# A minibinder at a serine site on a DRTGG domain-containing protein

A serine sits among leucines on the surface of the target, a DRTGG domain-containing protein, offering both its hydroxyl and its backbone for hydrogen bonding. Its helix, the loop that follows and a second helix form the site for a helical minibinder of 94 residues.

Target sequence: MRWSDLVAALDATEAVSAPDFEFENCAAADLLSDILGTDKEDFVILTGQASPQAIRTAIAVGALGMVVVRGKHLPAETIALAENHGVPLAVTRLRMFETCVTAGEHLWTSPSIKS

Starting binder sequence: HEEDLTEEEREERERLFLELVDASSIEGLRLARRYLKRLRAEGRAPEAQSVAMARRLLKAVEEYARRAERAAAEGGLSEEEAERIFEEVMARSN

Structure prediction before any mutation:
Amino acid sequence: MRWSDLVAALDATEAVSAPDFEFENCAAADLLSDILGTDKEDFVILTGQASPQAIRTAIAVGALGMVVVRGKHLPAETIALAENHGVPLAVTRLRMFETCVTAGEHLWTSPSIKS
Amino acid sequence: HEEDLTEEEREERERLFLELVDASSIEGLRLARRYLKRLRAEGRAPEAQSVAMARRLLKAVEEYARRAERAAAEGGLSEEEAERIFEEVMARSN
Repeated sequence: MRWSDLVAALDATEAVSAPDFEFENCAAADLLSDILGTDKEDFVILTGQASPQAIRTAIAVGALGMVVVRGKHLPAETIALAENHGVPLAVTRLRMFETCVTAGEHLWTSPSIKS
Repeated sequence: HEEDLTEEEREERERLFLELVDASSIEGLRLARRYLKRLRAEGRAPEAQSVAMARRLLKAVEEYARRAERAAAEGGLSEEEAERIFEEVMARSN
């Protein structure tokens, strides 16, 4: 799935732009402990966290990008941190459930490799 | 799977993780993540999810940060040195 397709599907606003990229999965979590504990690879984070701590956690787990749900205001420090580390960052007005369903529909509309 | 805590325990654990993230460099967070993933791979998921583990990790990242700061004055730490120090600190953070 392409980042640009996810942003469009979620009607999201990019707070930090990036060159387009492909990703394989999403990790949905509202808690930093759950973000930090993920073992997914090649993933975008879907979260209700708008804090700089969420960006630092995303970097530490190797997330490819982050979407903040519920139209939350992004503090200037959060945006600056994402910019400085090259972390793609977008906001959607959708709630977590709708965001996950929409992302899942796009992830599952491609032929999936089943192992 | 991972979320067998009471609501009060979840709130305390998350508060401890907020403090842990504030106390840590990116490398400190990577070390903490690696430790948790190893516990899960060893079949110790309940221990990895516990509030007690969150407290141990917080103390460990704080001590690691102090050791890493001192080491930076002497040329920094290799990845292997960093991991060894973090494991040592975890062993002492009870």

Binder helix 1 runs past this serine, S33, to target Q53, while binder helix 2 meets target L36 and the stretch from R56 to V61. All structures and effects here come from computing and comparing models, not from measurement. Each trial changes the running best binder, and its changes are carried forward only if they are predicted to improve it.

## Helix 1 at the target serine

Trial 1 makes E14W+V21T. Binder E14 rests against target L31 and hydrogen bonds to S33 and the backbone of L32 and S33. Binder V21 contacts target Q53 and bonds through its backbone to R56. Taken together, the changes appear to strongly disfavor predicted binding. The binder shifts, both new residues only graze the target, and binder R13 and F17 lose their contacts. A bulky indole probably cannot replace the glutamate's hydrogen bonds, though neither change is tested alone.

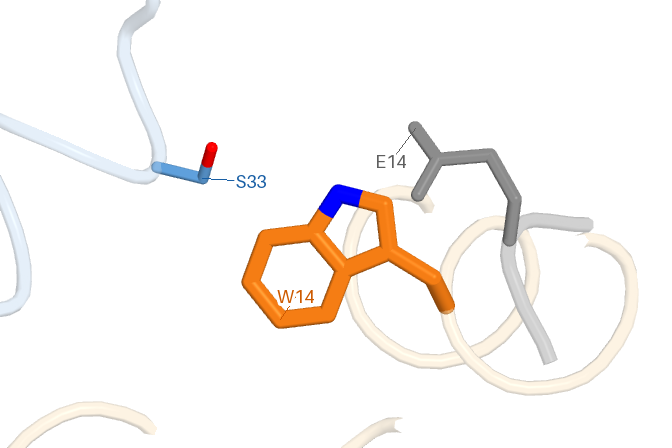
E14W near target S33, with the old binder laid onto the new pose, the old side chain gray, the new one orange and target residues blue. The close-ups each come from a single predicted structure, whose polar contacts are dashed; some don't hold up in repeat predictions, and the text doesn't count them.

Trial 2, E14D, shortens the same hydrogen-bonding glutamate by one carbon. Set against the running best, the variant is predicted to be worse. D14 still meets target L31, but its hydrogen bonds are gone, as is the one from binder R13 to target S33. The charge is unchanged, which suggests that reach matters here.

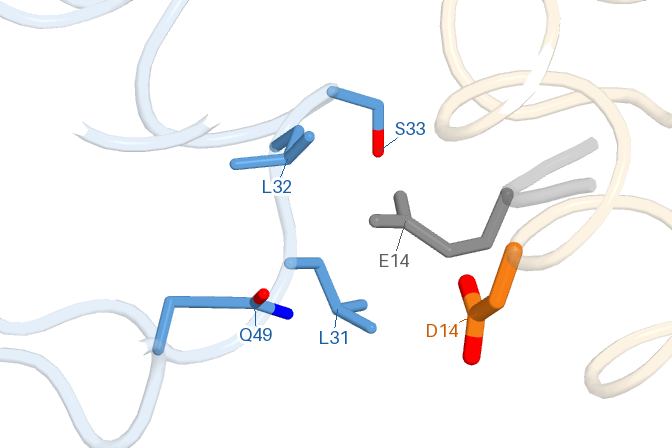
E14D with target L31, L32, S33 and Q49.

## Helix 2 and the target loop

Trial 3, K37L, replaces a helix 2 lysine that brushes target D39 and E41. The variant is predicted to leave the binder far better able to bind, and K37L is carried forward. L37 settles against target D39, although the backbone bond from binder V21 to target R56 drops out. Leucine may fit this loop more snugly than a flexible lysine that formed no firm salt bridge with its acids.

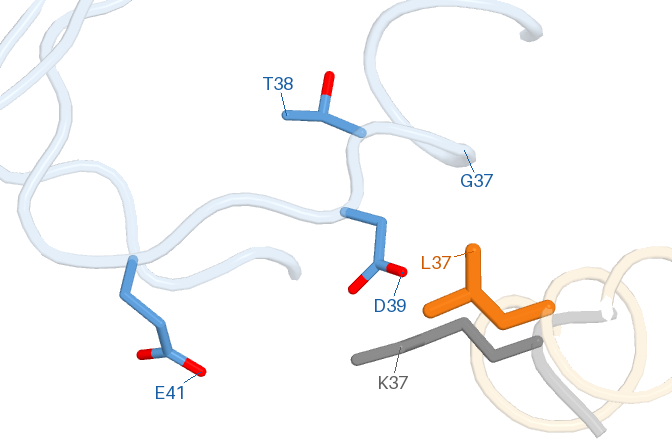
K37L with target G37, T38, D39 and E41.

Trial 4 makes R30K+R33G. Binder R30 lies against target A60, while binder R33 contacts target L36 and V61 and hydrogen bonds to the backbone of L36 and T38. The computed verdict is greatly reduced binding. Neither new residue holds a lasting contact, the binder moves, and its E14 and F17 each lose an interaction. Glycine removes a bridging side chain and may loosen the helix, but R30K could share the blame.

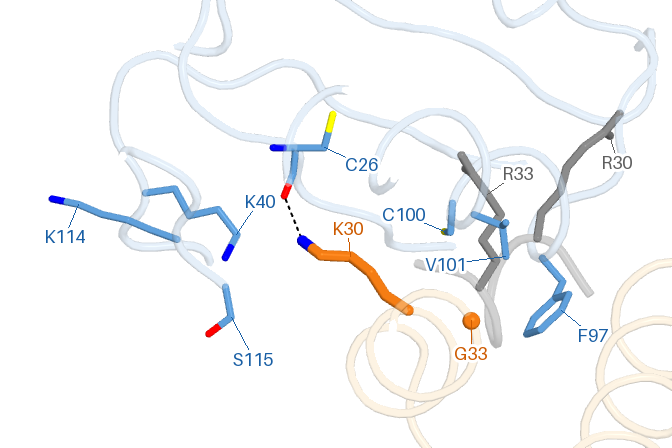
R30K+R33G, with the old binder laid onto the new pose and target residues including K40, F97, C100 and V101.

## Around target S33 and L36

Trial 5, E14K, reverses the charge of the glutamate bonded to target L32 and S33. Compared with the running best, the variant is predicted to bind much more weakly. K14 keeps only the contact with target L31, and binder R13, F17 and L18 each lose one. Lysine's amine cannot accept hydrogen bonds, which is probably what this position requires.

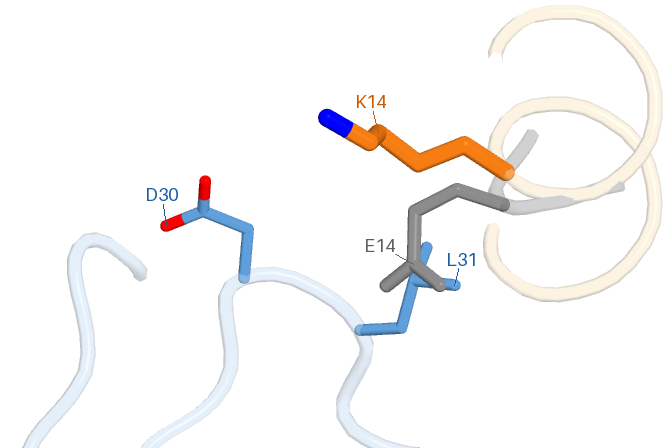
E14K with target D30 and L31, the old binder laid onto the new pose.

Trial 6, Q49Y, alters a helix 3 glutamine that has no regular partner on the target. Taken on its own, the change appears neutral for predicted binding and is not kept. Y49 reaches target S33 and L36, and binder R10 and R13 form salt bridges with target D34. Binder L18 and L37, however, part from target L32 and D39, so gains and losses may cancel.

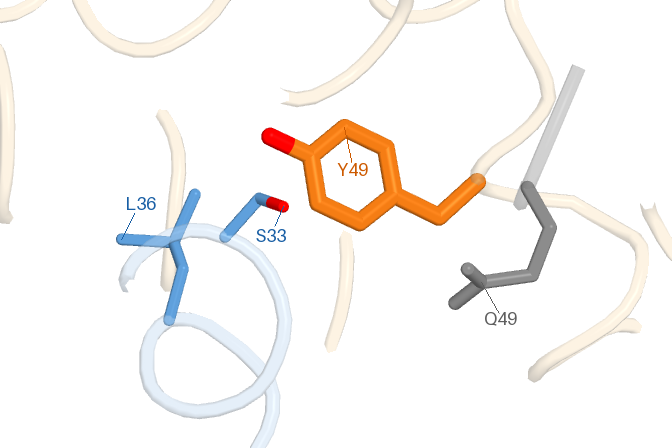
Q49Y with target S33 and L36.

Trial 7, F17L, replaces the helix 1 ring that covers target S33 and L36. Relative to the running best, the computed result is far worse. The variant cannot be placed reliably on the target, so its contacts are unknown. Leucine is also hydrophobic, which suggests that the ring's size or flat face matters.

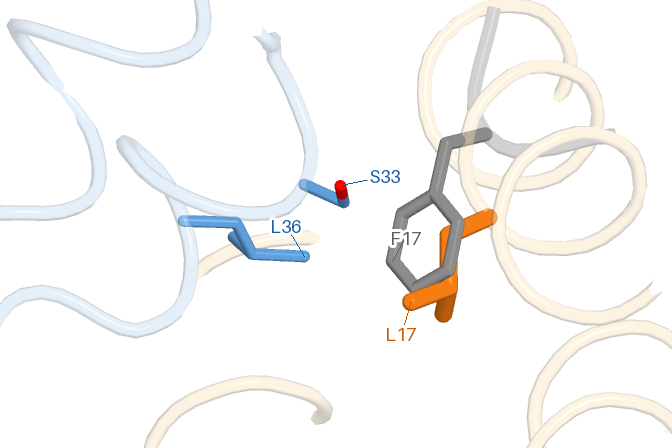
F17L with target S33 and L36.

Trial 8, E14Y, puts a phenol where the carboxylate bonds to target L32 and S33. The variant is expected to leave the binder much less able to bind. No dependable arrangement of the complex emerges. Tyrosine can hydrogen bond, but its ring probably holds the hydroxyl away from where the glutamate's oxygens sit.

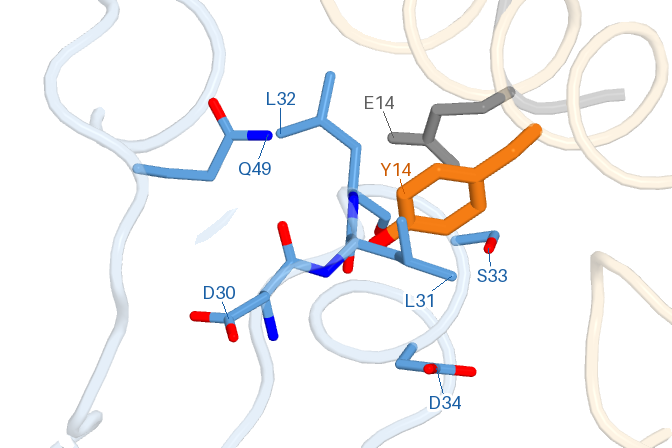
E14Y laid onto the earlier design's pose, with target D30 through D34 and Q49.

Trial 9, R13E, exchanges the helix 1 arginine that hydrogen bonds to target S33. The predicted verdict is sharply reduced binding. The binder's position becomes uncertain. Glutamate removes a hydrogen bond donor and may also be repelled by nearby target D34.

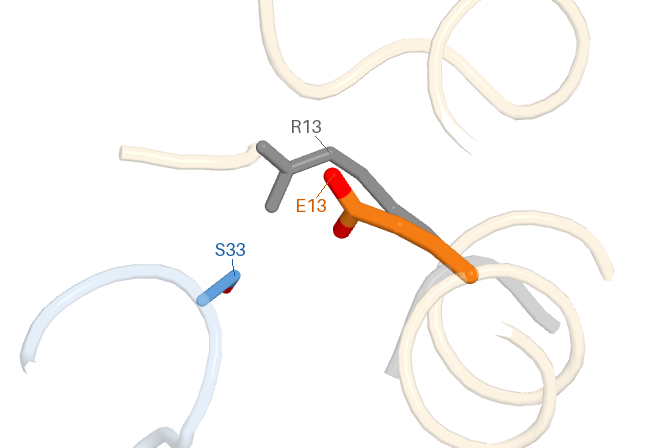
R13E with target S33.

Trial 10 makes F17L+D22S, changing the ring over target S33 and L36 and the aspartate that hydrogen bonds to target Q53. Against the running best, the modelled binding is far weaker, and the complex is too uncertain to show contacts. F17L does similar harm alone, so the trial says little about D22S.

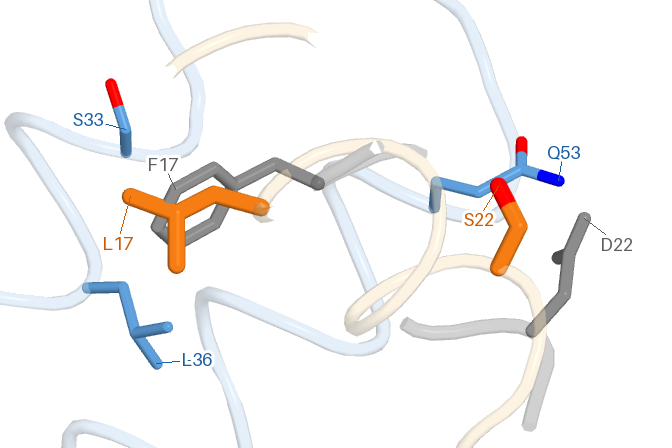
F17L+D22S with target S33, L36 and Q53.

Trial 11, F17S, swaps the same ring for a small polar side chain. By itself, the change appears to weigh heavily against predicted binding. S17 only skims target S33, binder E14 loses its hydrogen bonds, and binder L18 leaves target L32. The ring may therefore help seat its neighbors as well as cover the target.

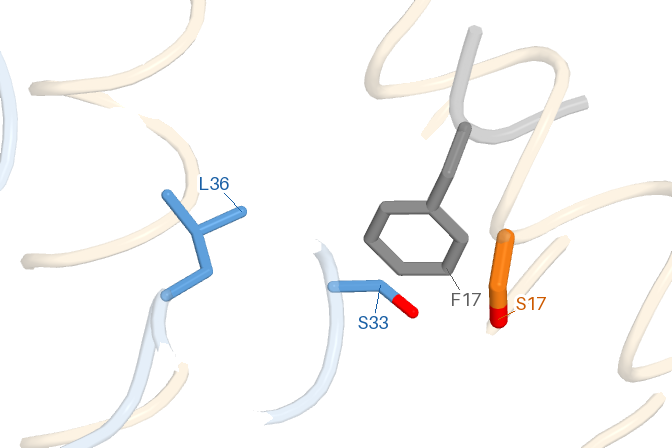
F17S with target S33 and L36.

## The binder loop and helix 2

Trial 12, S24E, changes the loop serine between helices 1 and 2, whose backbone hydrogen bonds to target R56. Next to the running best, the prediction is far worse. E24 makes no persistent contact, despite a charge opposite to the arginine's, and binder L18 loses target L32, while binder E14 and I26 each gain an interaction. Serine may support a loop shape that presents the backbone to R56.

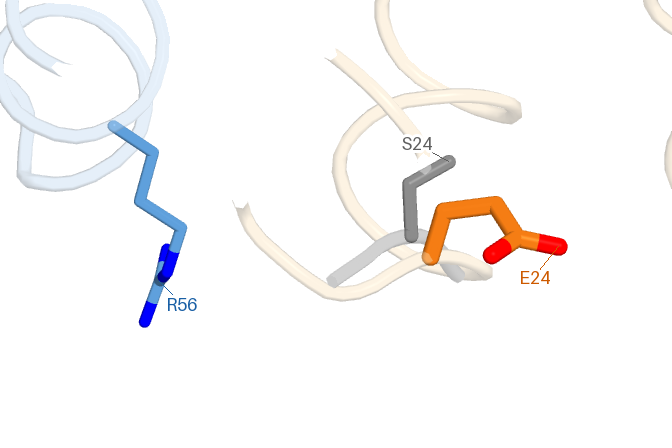
S24E with target R56.

Trial 13 makes L20M+R33F. Binder L20 lightly touches target L36, while binder R33 spans target L36, T38 and V61. The pair is predicted to leave the binder far less able to bind, and no trustworthy placement is found. Phenylalanine cannot supply arginine's bonds to the target backbone, a plausible cause, although the effect of L20M is not separated.

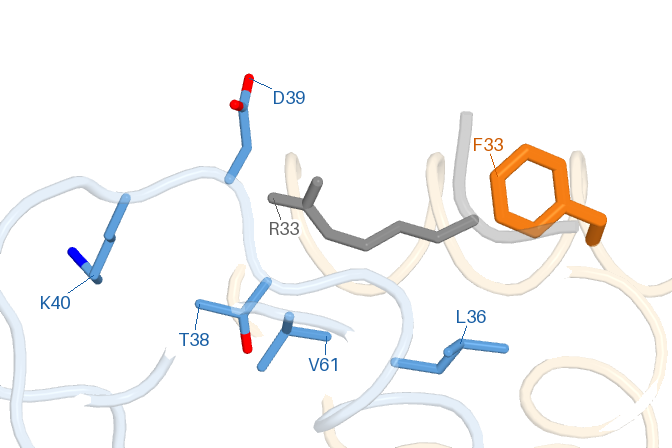
R33F laid onto the earlier design's pose, with target L36, T38, D39, K40 and V61.

Trial 14, R33V+L37F, changes that arginine together with the leucine beside target D39. The modelled verdict is much reduced binding. The binder's location is again unresolved. Lost hydrogen bonds at position 33, crowding at position 37 or both could be responsible.

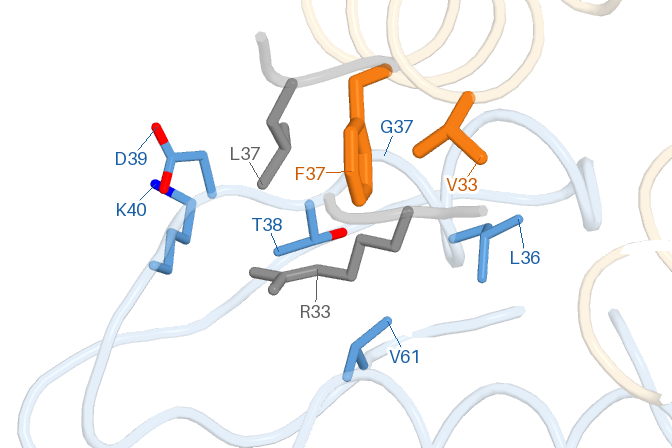
R33V+L37F laid onto the earlier design's pose, with target L36 through K40 and V61.

Trial 15, R30M, removes the charge from the helix 2 side chain lying against target A60. Versus the running best, the variant is expected to bind far more weakly. M30 keeps that contact, and the only loss is a distant bond from binder E14 to the backbone of target L32. The contacts do not explain so large an effect.

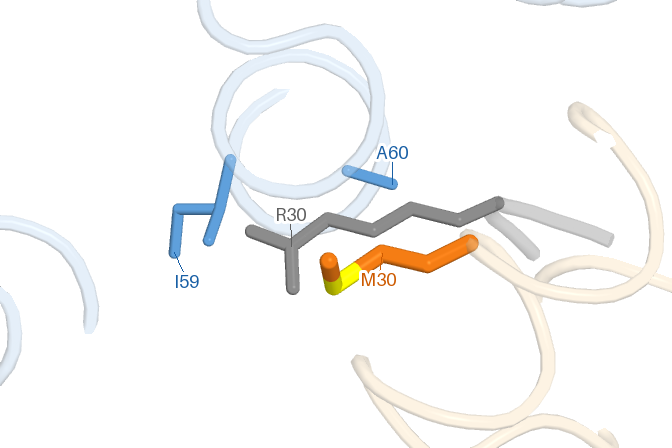
R30M with target I59 and A60.

## Helix 1 and the edges of the site

Trial 16, F17Q, puts an amide in place of the ring over target S33 and L36. Taken alone, it appears to strongly disfavor computed binding. The complex has no well-defined geometry. Like leucine and serine, glutamine probably lacks the broad nonpolar face that suits this patch.

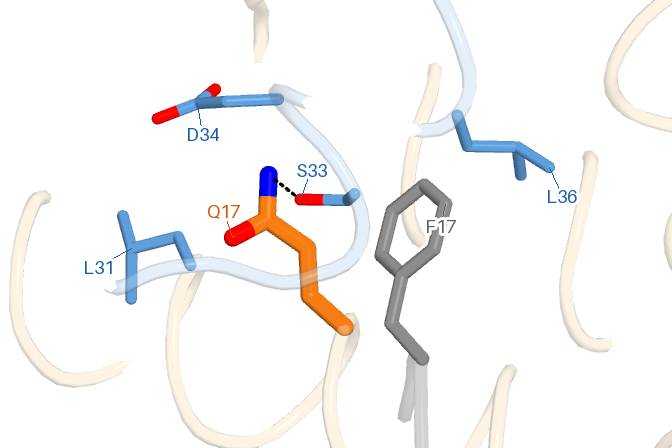
F17Q with target L31, S33, D34 and L36.

Trial 17 makes L18E+V89A. Binder L18 contacts target L32 and Q53, whereas V89, in helix 5, has no consistent target contact. Set against the running best, the pair is predicted to be better, and both changes are carried forward. E18 still lies against target L32, and A89 remains unengaged. Binder E14 gains a bond to the backbone of target S33, though binder E2 approaches the like-charged target D34. Its location makes L18E the likelier contributor, but no variant isolates it.

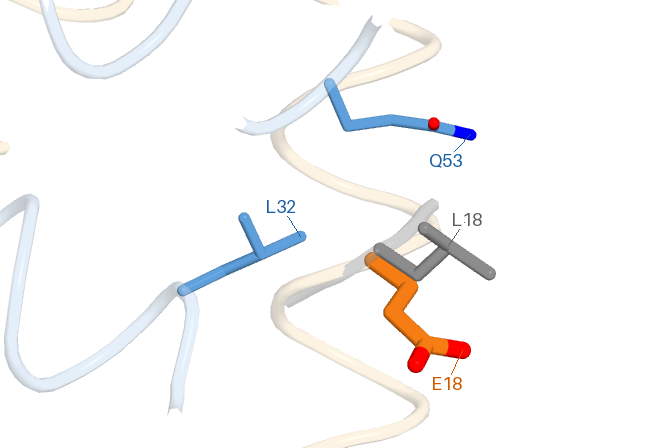
L18E with target L32 and Q53.

Trial 18, S25D, changes a loop serine that grazes target R56. The variant is predicted to leave the binder about as able to bind as before and is not kept. D25 also only grazes R56, while binder D22 gains contact with target Q53 and binder E2 moves away from target D34. The new charge probably adds little because it forms no salt bridge.

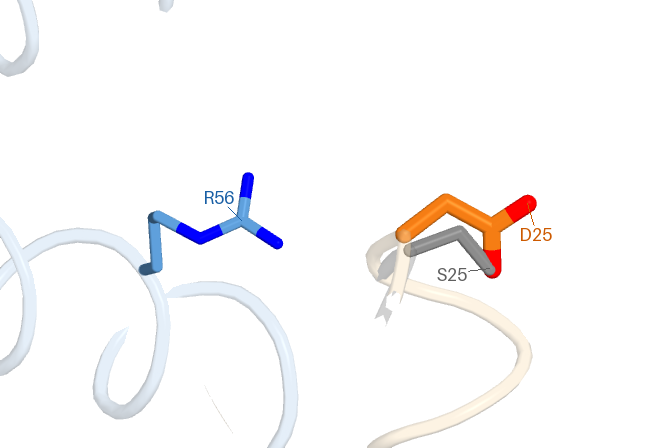
S25D with target R56.

Trial 19, L37K, returns the leucine against target D39 to the original lysine. The predicted verdict is reduced binding, so leucine stays. K37 again merely brushes target D39 and E41, and binder I26 loses target A60. As in trial 3, close packing seems to count for more here than a loosely placed positive charge.

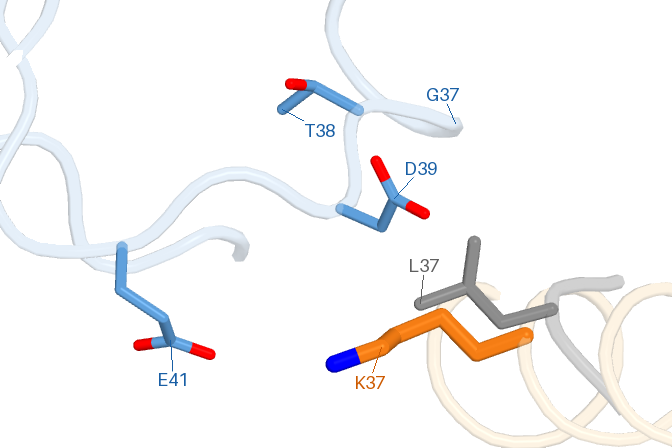
L37K with target G37, T38, D39 and E41.

## The whole interface

The best design overall carries L18E+K37L+V89A. It is predicted to be far better than the starting binder, and its interface is modelled with confidence.

Final binder sequence: HEEDLTEEEREERERLFEELVDASSIEGLRLARRYLLRLRAEGRAPEAQSVAMARRLLKAVEEYARRAERAAAEGGLSEEEAERIFEEAMARSN

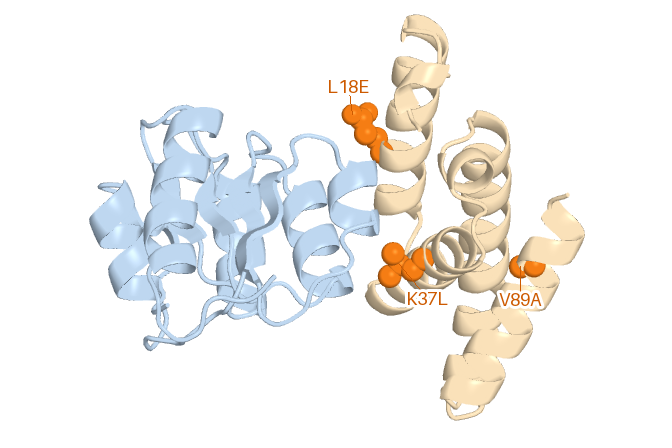
The final complex, with the target pale blue, the binder pale orange and the side chains changed by L18E+K37L+V89A as orange spheres.

Around target S33, the predictions favor three binder residues: an arginine at 13 to hydrogen bond to the serine, a glutamate at 14 long enough to reach the target backbone, and a phenylalanine at 17 to cover S33 and L36. Shortening the glutamate, making it aromatic, reversing either charge or replacing the ring with a smaller side chain is disfavored. Binder position 18 accepts glutamate, at least alongside V89A.

Across the rest of the site, the predictions favor binder S24 with its backbone facing target R56, binder R30 beside target A60, and a leucine at 37 against target D39. Arginine at binder position 33, which combines packing with hydrogen bonding to the target loop, also seems worth keeping, although it is only ever changed alongside another residue. The nonpolar I26 and L29 of the binder cover the target helix around R56 and A60 but are untested. The predictions give no support to adding a charge simply because an opposite one lies nearby: at binder positions 24, 25 and 37, doing so is neutral at best.